The target is a LuxR C-terminal-related transcriptional regulator from Enterobacteriaceae, or possibly one domain of it.

Target sequence: MRKPQASLYEIPFSSEDIKRYTDGERFLMNVIFLSDNYYLCVGTSRARFNVTFVEGMKEVDTLCDLPSSSTCVVAIEHNVLRNEAIKHLKKRGCRYIVLLNEIEQGCYVKINGTVYSSLHFNIKRLRRLLHFLHSLKQSHFTRREYDVLKLSHLENNKIARALQLSEKTTSTYRVKIQEKLNMRAKNMLAMHRIKSVIVDQRFESGSG

Starting minibinder sequence: MKVLAIIEVDDPDFGGAFFLIAQDEDGKLRIASTRPNPGILENPLELVPPSAFRELTKDDIEFLSEPLS

This is the structural model for those sequences.
Amino acid sequence: MRKPQASLYEIPFSSEDIKRYTDGERFLMNVIFLSDNYYLCVGTSRARFNVTFVEGMKEVDTLCDLPSSSTCVVAIEHNVLRNEAIKHLKKRGCRYIVLLNEIEQGCYVKINGTVYSSLHFNIKRLRRLLHFLHSLKQSHFTRREYDVLKLSHLENNKIARALQLSEKTTSTYRVKIQEKLNMRAKNMLAMHRIKSVIVDQRFESGSG
Amino acid sequence: MKVLAIIEVDDPDFGGAFFLIAQDEDGKLRIASTRPNPGILENPLELVPPSAFRELTKDDIEFLSEPLS
Repeated sequence: MRKPQASLYEIPFSSEDIKRYTDGERFLMNVIFLSDNYYLCVGTSRARFNVTFVEGMKEVDTLCDLPSSSTCVVAIEHNVLRNEAIKHLKKRGCRYIVLLNEIEQGCYVKINGTVYSSLHFNIKRLRRLLHFLHSLKQSHFTRREYDVLKLSHLENNKIARALQLSEKTTSTYRVKIQEKLNMRAKNMLAMHRIKSVIVDQRFESGSG
Repeated sequence: MKVLAIIEVDDPDFGGAFFLIAQDEDGKLRIASTRPNPGILENPLELVPPSAFRELTKDDIEFLSEPLS
């Protein structure tokens, strides 16, 4: 078990500093929780998030006006709405996390600067994670892993043929991808959905 | 902008991070984070530019001030 340490400077906060900020001179971190799941929105509203129920593109389009200092949690299941929301947030330079049903509870992964975690989250743990978005260690896919992921909607033999790999080798790459992503479900539908979030967004945004 | 503190946090769930507390030209406190140790640089702002800082909040202070576990 490890403890926080100051590496160069003393911790700057005294009891008076804490009191000044806690007495309303500063507000809580403005976290905007975006979801198209009504019940999740209701449950999350009780947890001091600024919750926006996303019914369609109208709500997503309002993200283009957010201050770059905003922090957003994207818990949108609809692929098109989610991808457009992420596009806006990247363009604004907002801090954000994407919650996916396909990622195992308690797990996260950072790919190309974007943090993905589970839609099955603990509120307290999620709020802690939000402090680490920028500093989390980034995972990466090798070229072959990425090539397999791009074709993950296809059957294994078709992926193998397209990439000139054996089916055994292709299966090994699929397992490595699923492990790097901490996937809860490993079926073709889950792979296709996570591909649409991670791969399609990367090519369209061009972000590294 | 003037860096006032660099605080290392080694979270059991999320790993190590360095949090920078700085004061802007208006005297307001700002915060940023990074994984590499910015304290090894003569000017930590070379690693973590002013654009990466945001306004320090009550949540940040409570987070950084929590008792060690």

All structures and binding changes described here are computational predictions, not experimental observations.

The first design makes the binder changes p.Ile6Met + p.Glu8Asp + p.Phe14Tyr and ranks far worse than the start, which remains the current lead. The variant has no reliable pose. In the start, binder Ile6 rests on target Tyr9, Glu8 only grazes the target, and Phe14, in the second strand, nestles among target Tyr108, Arg125, Arg128, Leu129 and Phe132. An added hydroxyl may be hard to bury there, but the other changes could share the blame.

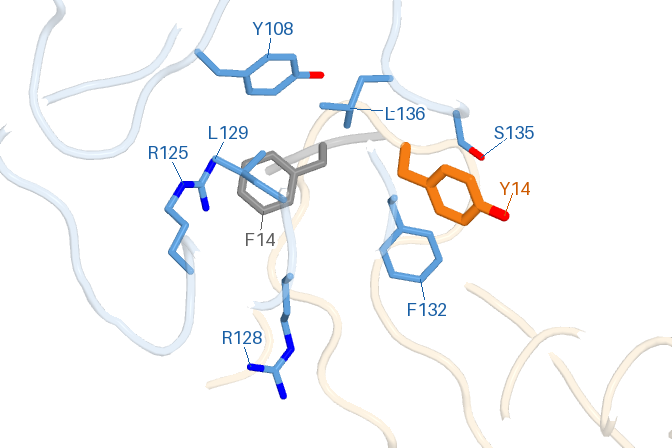
Binder p.Phe14Tyr among target Tyr108, Arg125, Arg128, Leu129 and Phe132, with the old side chain gray, the new one orange and target residues blue. These views use one predicted model apiece and draw its polar contacts as dashes; some don't hold up in repeat predictions, and the text doesn't count them.

With p.Asp59Lys + p.Ser65Leu, both in the second helix, predicted binding is sharply reduced, and neither is kept. Binder Asp59 forms a salt bridge with target Arg127, hydrogen-bonds to the Met29 backbone and lies against Leu28 and Met29, whereas binder Ser65 has no lasting contact. The variant cannot be placed with confidence. Putting a positive charge beside target Arg127 is the likelier cause, though it is not tested alone.

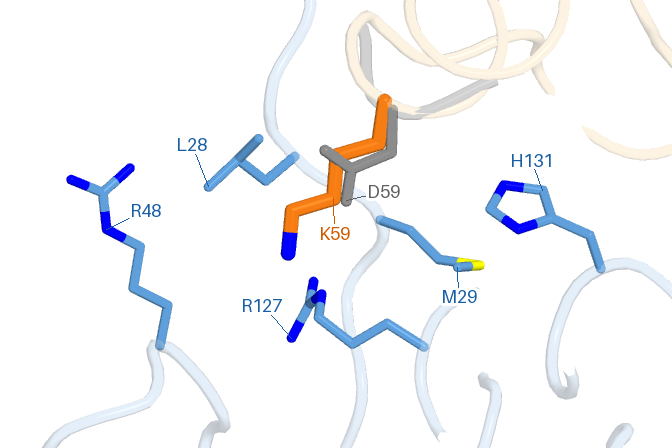
Binder p.Asp59Lys, laid onto the earlier pose, near target Leu28, Met29 and Arg127.

The single change p.Lys58Pro ranks better and becomes the current lead. Binder Lys58 lies on target Thr22, while the proline meets Tyr21 in a shifted pose. Binder Leu4 takes over from Ile7 against target Ile11, and binder Thr57 leaves target Met29. Position 58 begins the second helix, where proline's rigid ring is often well tolerated, so the benefit may come from how the helix sits.

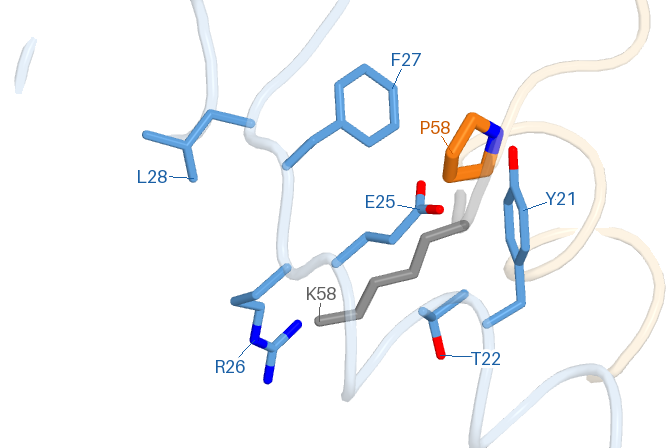
Binder p.Lys58Pro beside target Tyr21, Thr22, Arg26 and Phe27.

Predicted binding is improved by p.Val3Gln + p.Phe18Leu, and both join Pro58 in the current lead. Neither strand position holds a steady target contact before or after. The pose moves, bringing binder Val9 onto target Phe132 and binder Arg35 onto target Ser135. Binder Leu4 loses target Ile11, and binder Asp60 loses its hydrogen bond to target His131. The effect appears indirect, perhaps through the packing of the binder's own sheet, and cannot be assigned to either change.

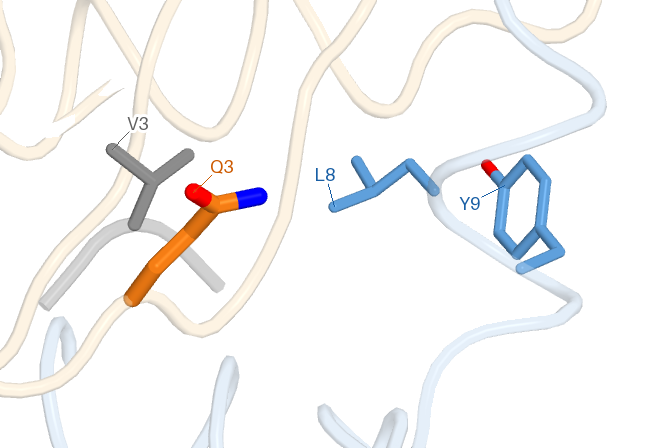
Binder p.Val3Gln near target Leu8 and Tyr9.

The design with p.Asp11Glu leaves predicted binding essentially unchanged, so Asp11 stays. Either acid at this first-strand position pairs with target Arg128 and leans on Phe132, which suggests that the charge matters more than the reach. New contacts elsewhere, from binder Pro58 to target Phe27 and from binder Phe63 and Glu66 to target Arg128, bring no clear advantage.

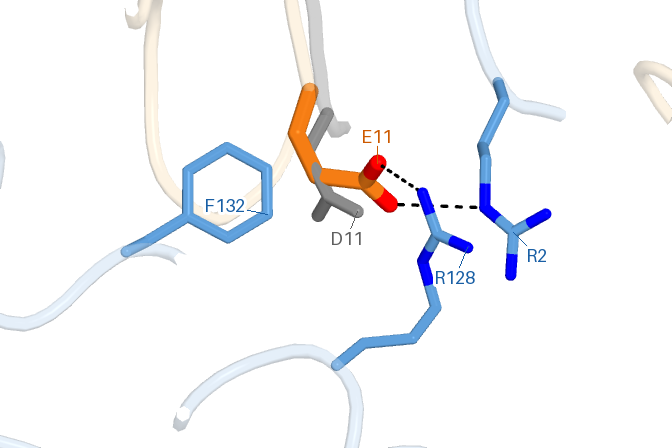
Binder p.Asp11Glu with target Arg128 and Phe132.

Combining p.Val9Ile + p.Phe14Thr ranks far worse, and the current lead stands. No dependable pose emerges. Binder Val9 and Phe14 both touch target Phe132 in the lead, with Phe14 also reaching Tyr108, Leu129 and the nearby arginines. A small, polar threonine would probably leave much of that surface uncovered, although the bulkier isoleucine may also disturb the fit.

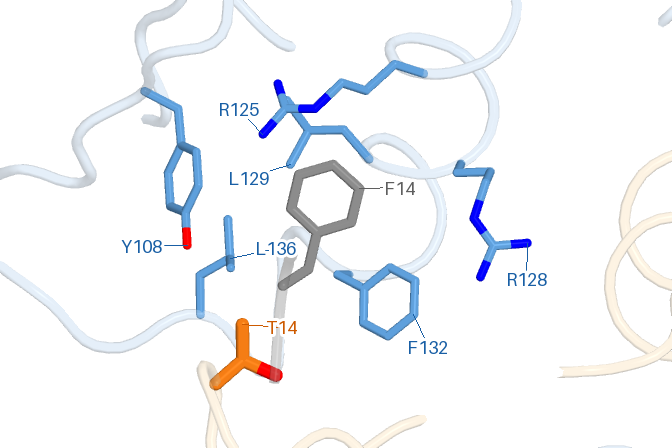
Binder p.Phe14Thr, laid onto the earlier pose, among target Tyr108, Arg125, Arg128, Leu129 and Phe132.

On its own, p.Asp59Glu greatly reduces predicted binding and is not adopted. Like the aspartate, binder Glu59 touches target Met29 and pairs with Arg127, and it adds contacts with Leu28 and His131 and a hydrogen bond to the Met29 backbone. The pose shifts, with binder Phe14, Phe19 and Pro58 picking up target Leu136, Phe132 and Phe27, respectively. These gains do not explain the loss. The longer side chain may fit poorly in this particular version of the helix.

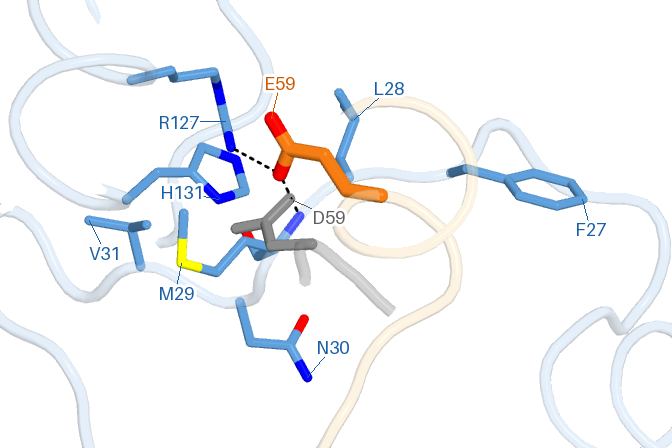
Binder p.Asp59Glu beside target Leu28, Met29, Arg127 and His131.

The pair p.Pro58Ala + p.Leu64Glu ranks far below the current lead and is dropped. In the lead, binder Pro58 now rests on target Thr22, and binder Leu64 only brushes target Gln5 and Leu8. The variant has no trustworthy pose. Since Leu64 offers the target so little, a charge there might instead upset the binder's own packing, but the loss of the proline cannot be excluded as a cause.

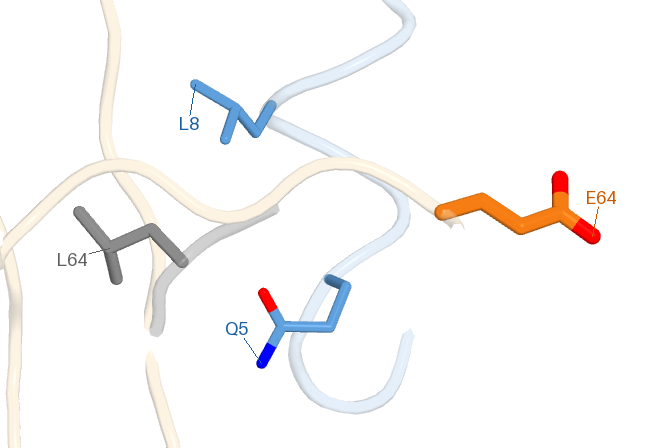
Binder p.Leu64Glu, laid onto the earlier pose, near target Gln5 and Leu8.

Predicted binding is much reduced by p.Phe14Ala + p.Phe19Leu + p.Leu64Ser, none of which is retained. The changes remove the binder ring that sits among target Tyr108, Leu129 and Phe132, the ring that lies on target His131, and the leucine at the edge of the interface. No convincing pose remains. Losing so much nonpolar surface is a plausible reason, though the individual costs are unknown.

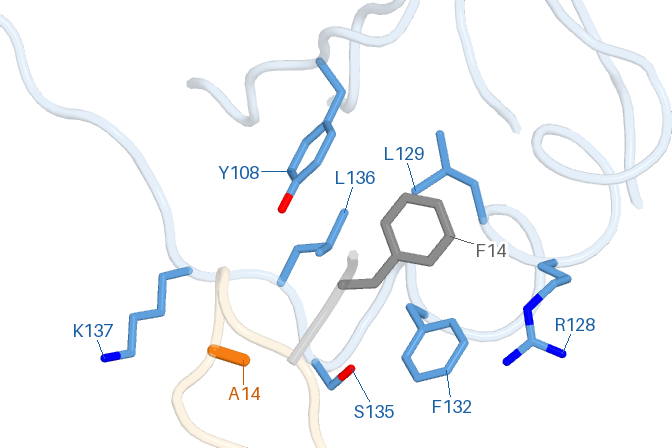
Binder p.Phe14Ala, laid onto the earlier pose, facing target Tyr108, Arg128, Leu129 and Phe132.

With p.Leu4Gln + p.Phe63Val, the design ranks far worse and the current lead is kept. Binder Leu4 has no persistent target contact in the lead, but Phe63, on the second helix, covers target His131 and Phe132. The variant's placement is uncertain. Valine is probably too short to span those rings and is less suited to a helix, while glutamine could weaken the binder's first strand.

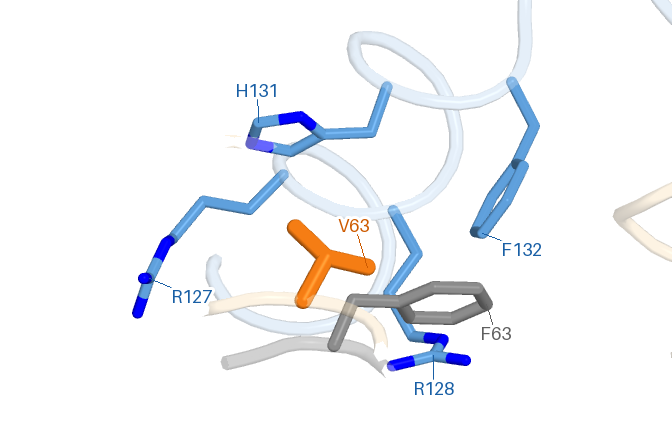
Binder p.Phe63Val beside target Arg128, His131 and Phe132.

The change p.Leu29Gln alone brings a large reduction in predicted binding, so the leucine stays. From the third strand, binder Leu29 sits against target Phe13 and Tyr21, and its backbone hydrogen-bonds to Tyr21. With glutamine, no reliable pose is found. That backbone bond is available to either residue in principle, so the result points to a need for a nonpolar side chain against these aromatic rings.

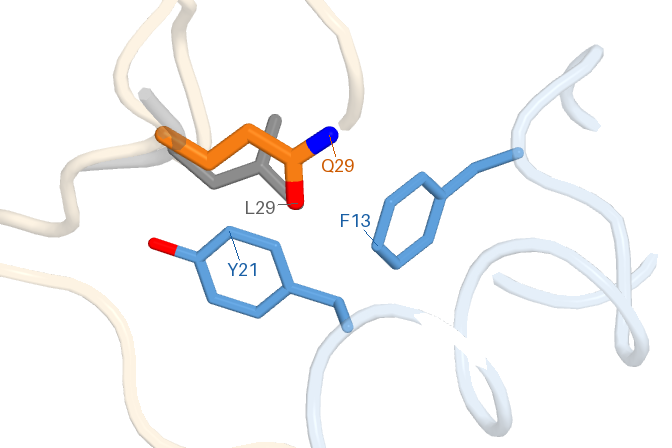
Binder p.Leu29Gln, laid onto the earlier pose, against target Phe13 and Tyr21.

Restoring two starting residues, p.Leu18Phe + p.Pro58Lys, ranks far worse than the current lead, which is retained. Binder Leu18 makes no steady target contact, Pro58 touches target Thr22, and the variant has no well-defined pose. The design differs from the start only by Gln3, so that glutamine by itself seems unlikely to account for the earlier gain. The costs of the two reversions cannot be separated.

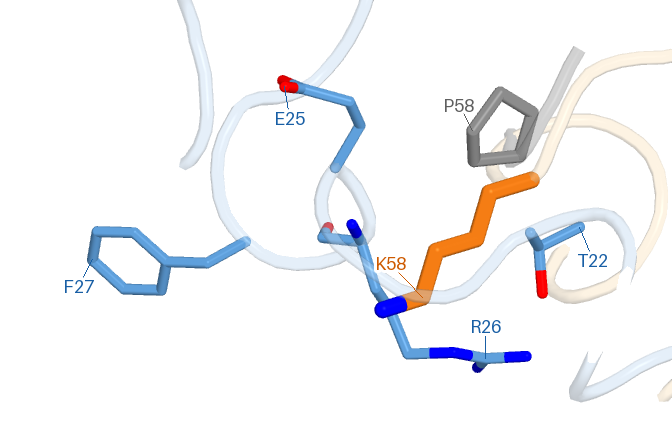
Binder p.Pro58Lys, laid onto the earlier pose, near target Thr22, Glu25, Arg26 and Phe27.

The design carrying p.Pro58Arg ranks about level with the current lead, and Pro58 remains. Binder Arg58 keeps the contact with target Thr22 and extends to Phe27, but brings its charge close to target Arg48. Binder Phe63 and Glu66 also engage target Arg128. Extra packing and repulsion may offset each other. Evidently the position does not require proline and can accept a positive charge.

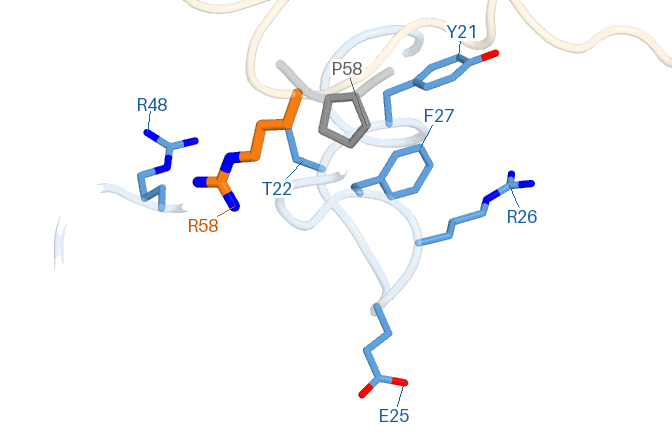
Binder p.Pro58Arg among target Thr22, Phe27 and Arg48.

Together, p.Gln3Leu + p.Pro58Arg + p.Asp59Glu improve predicted binding, and all enter the current lead alongside Leu18. Binder Leu3 just grazes target Tyr9, where glutamine had no steady contact. In a shifted pose, binder Arg58 lies on target Thr22 and Phe27 and makes backbone-to-backbone hydrogen bonds with Arg26 and Phe27. Binder Glu59 keeps the salt bridge to target Arg127, touches Leu28, and hydrogen-bonds to the Met29 backbone and, through its own backbone, to that of Phe27. Nearby, binder Arg54 and Thr57 reach target Met29 and Arg26, although binder Glu55 approaches the like-charged target Glu25.

Separately, Arg58 was neutral and Glu59 was costly, so their value seems to depend on context. Replacing proline frees a backbone NH, which may help the helix start pair with the target loop when glutamate follows. A contribution from Leu3 remains possible.

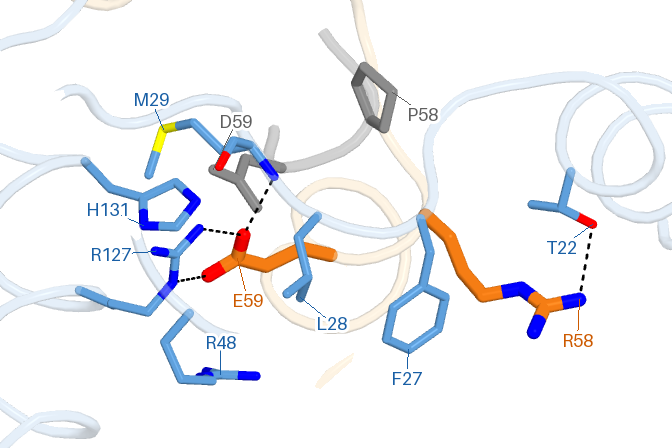
Binder p.Pro58Arg and p.Asp59Glu against target Thr22, Phe27, Leu28, Met29 and Arg127.

The set p.Leu18Phe + p.Gln23Glu + p.Glu42Lys ranks worse and is not carried forward. None of these binder positions, in the second strand and first helix, touches the target steadily in either form. Binder Glu55 gains a salt bridge to target Arg26, while binder Ile61 loses target Ile18. Any effect is probably indirect. Phe18 has now returned in two losing designs, which hints at a preference for leucine without isolating it.

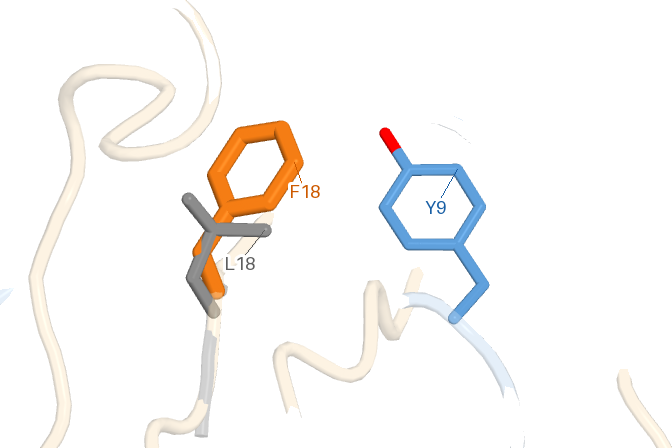
Binder p.Leu18Phe, with target Tyr9 drawn.

For p.Ser33Asn + p.Ser65Ala, predicted binding is heavily reduced, and the current lead holds. Binder Ser33, in the third strand, hydrogen-bonds to the backbone of target His131. Asparagine trades that for bonds to the His134 and Ser135 backbones and to Ser135 itself, and touches Phe132. Binder position 65 has no steady target contact either way. Elsewhere, binder Phe14 gains target Leu136, binder Ile61 gains target Thr22, and binder Glu55 moves away from target Glu25. These mostly favorable-looking contacts leave the result unexplained, though serine may simply fit better against the target helix.

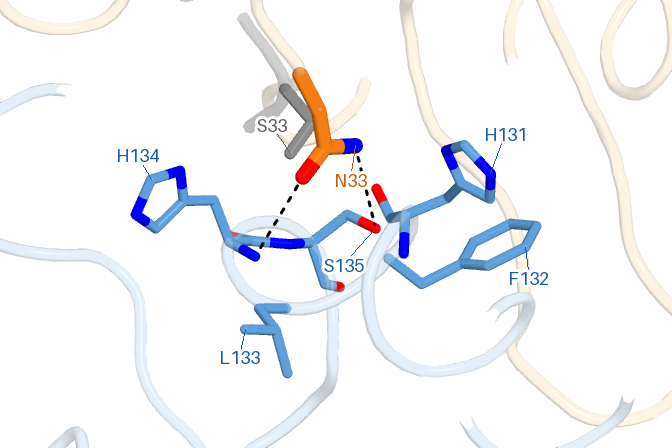
Binder p.Ser33Asn beside target His131, Phe132, His134 and Ser135.

The best design overall carries p.Val3Leu + p.Phe18Leu + p.Lys58Arg + p.Asp59Glu relative to the start. It ranks far better than the start, and its interface is predicted with confidence.

Final sequence: MKLLAIIEVDDPDFGGALFLIAQDEDGKLRIASTRPNPGILENPLELVPPSAFRELTREDIEFLSEPLS

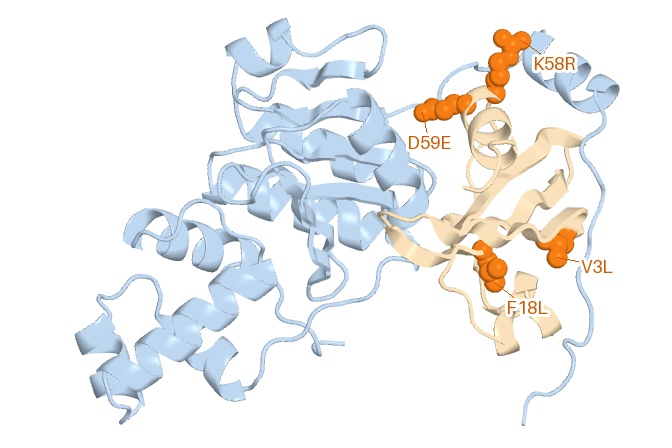
The whole final complex, with the target pale blue, the binder pale orange and side chains that differ from the start as orange spheres.

The predictions favor a binder that covers the target helix around His131 and Phe132 with nonpolar side chains. Binder Phe14, Phe19 and Phe63 do this, supported by Val9 and Ala17, and every design that replaces one of those rings ranks far worse, though always with other changes present. Acids meet the adjoining target arginines: binder Asp13 pairs with Arg125, Asp11 and Glu66 with Arg128, and Glu59 with Arg127. Either acid serves at binder position 11, and a small serine appears to suit position 33.

The predictions also favor a hydrophobic residue at binder position 29, against target Tyr21, with binder Leu56 and Ile61 on the same patch. At the start of the second helix, they favor Arg58 and Glu59 together, in the presence of Leu3, bonding to the backbone of the target loop from Arg26 to Met29. Leucine is the safer choice at binder position 18. They argue against Gln29 and against Glu59 next to Pro58, and less directly against a positive charge at 59 or a polar replacement for Leu64. Added contacts alone are a poor guide, since several designs gain them and still rank worse.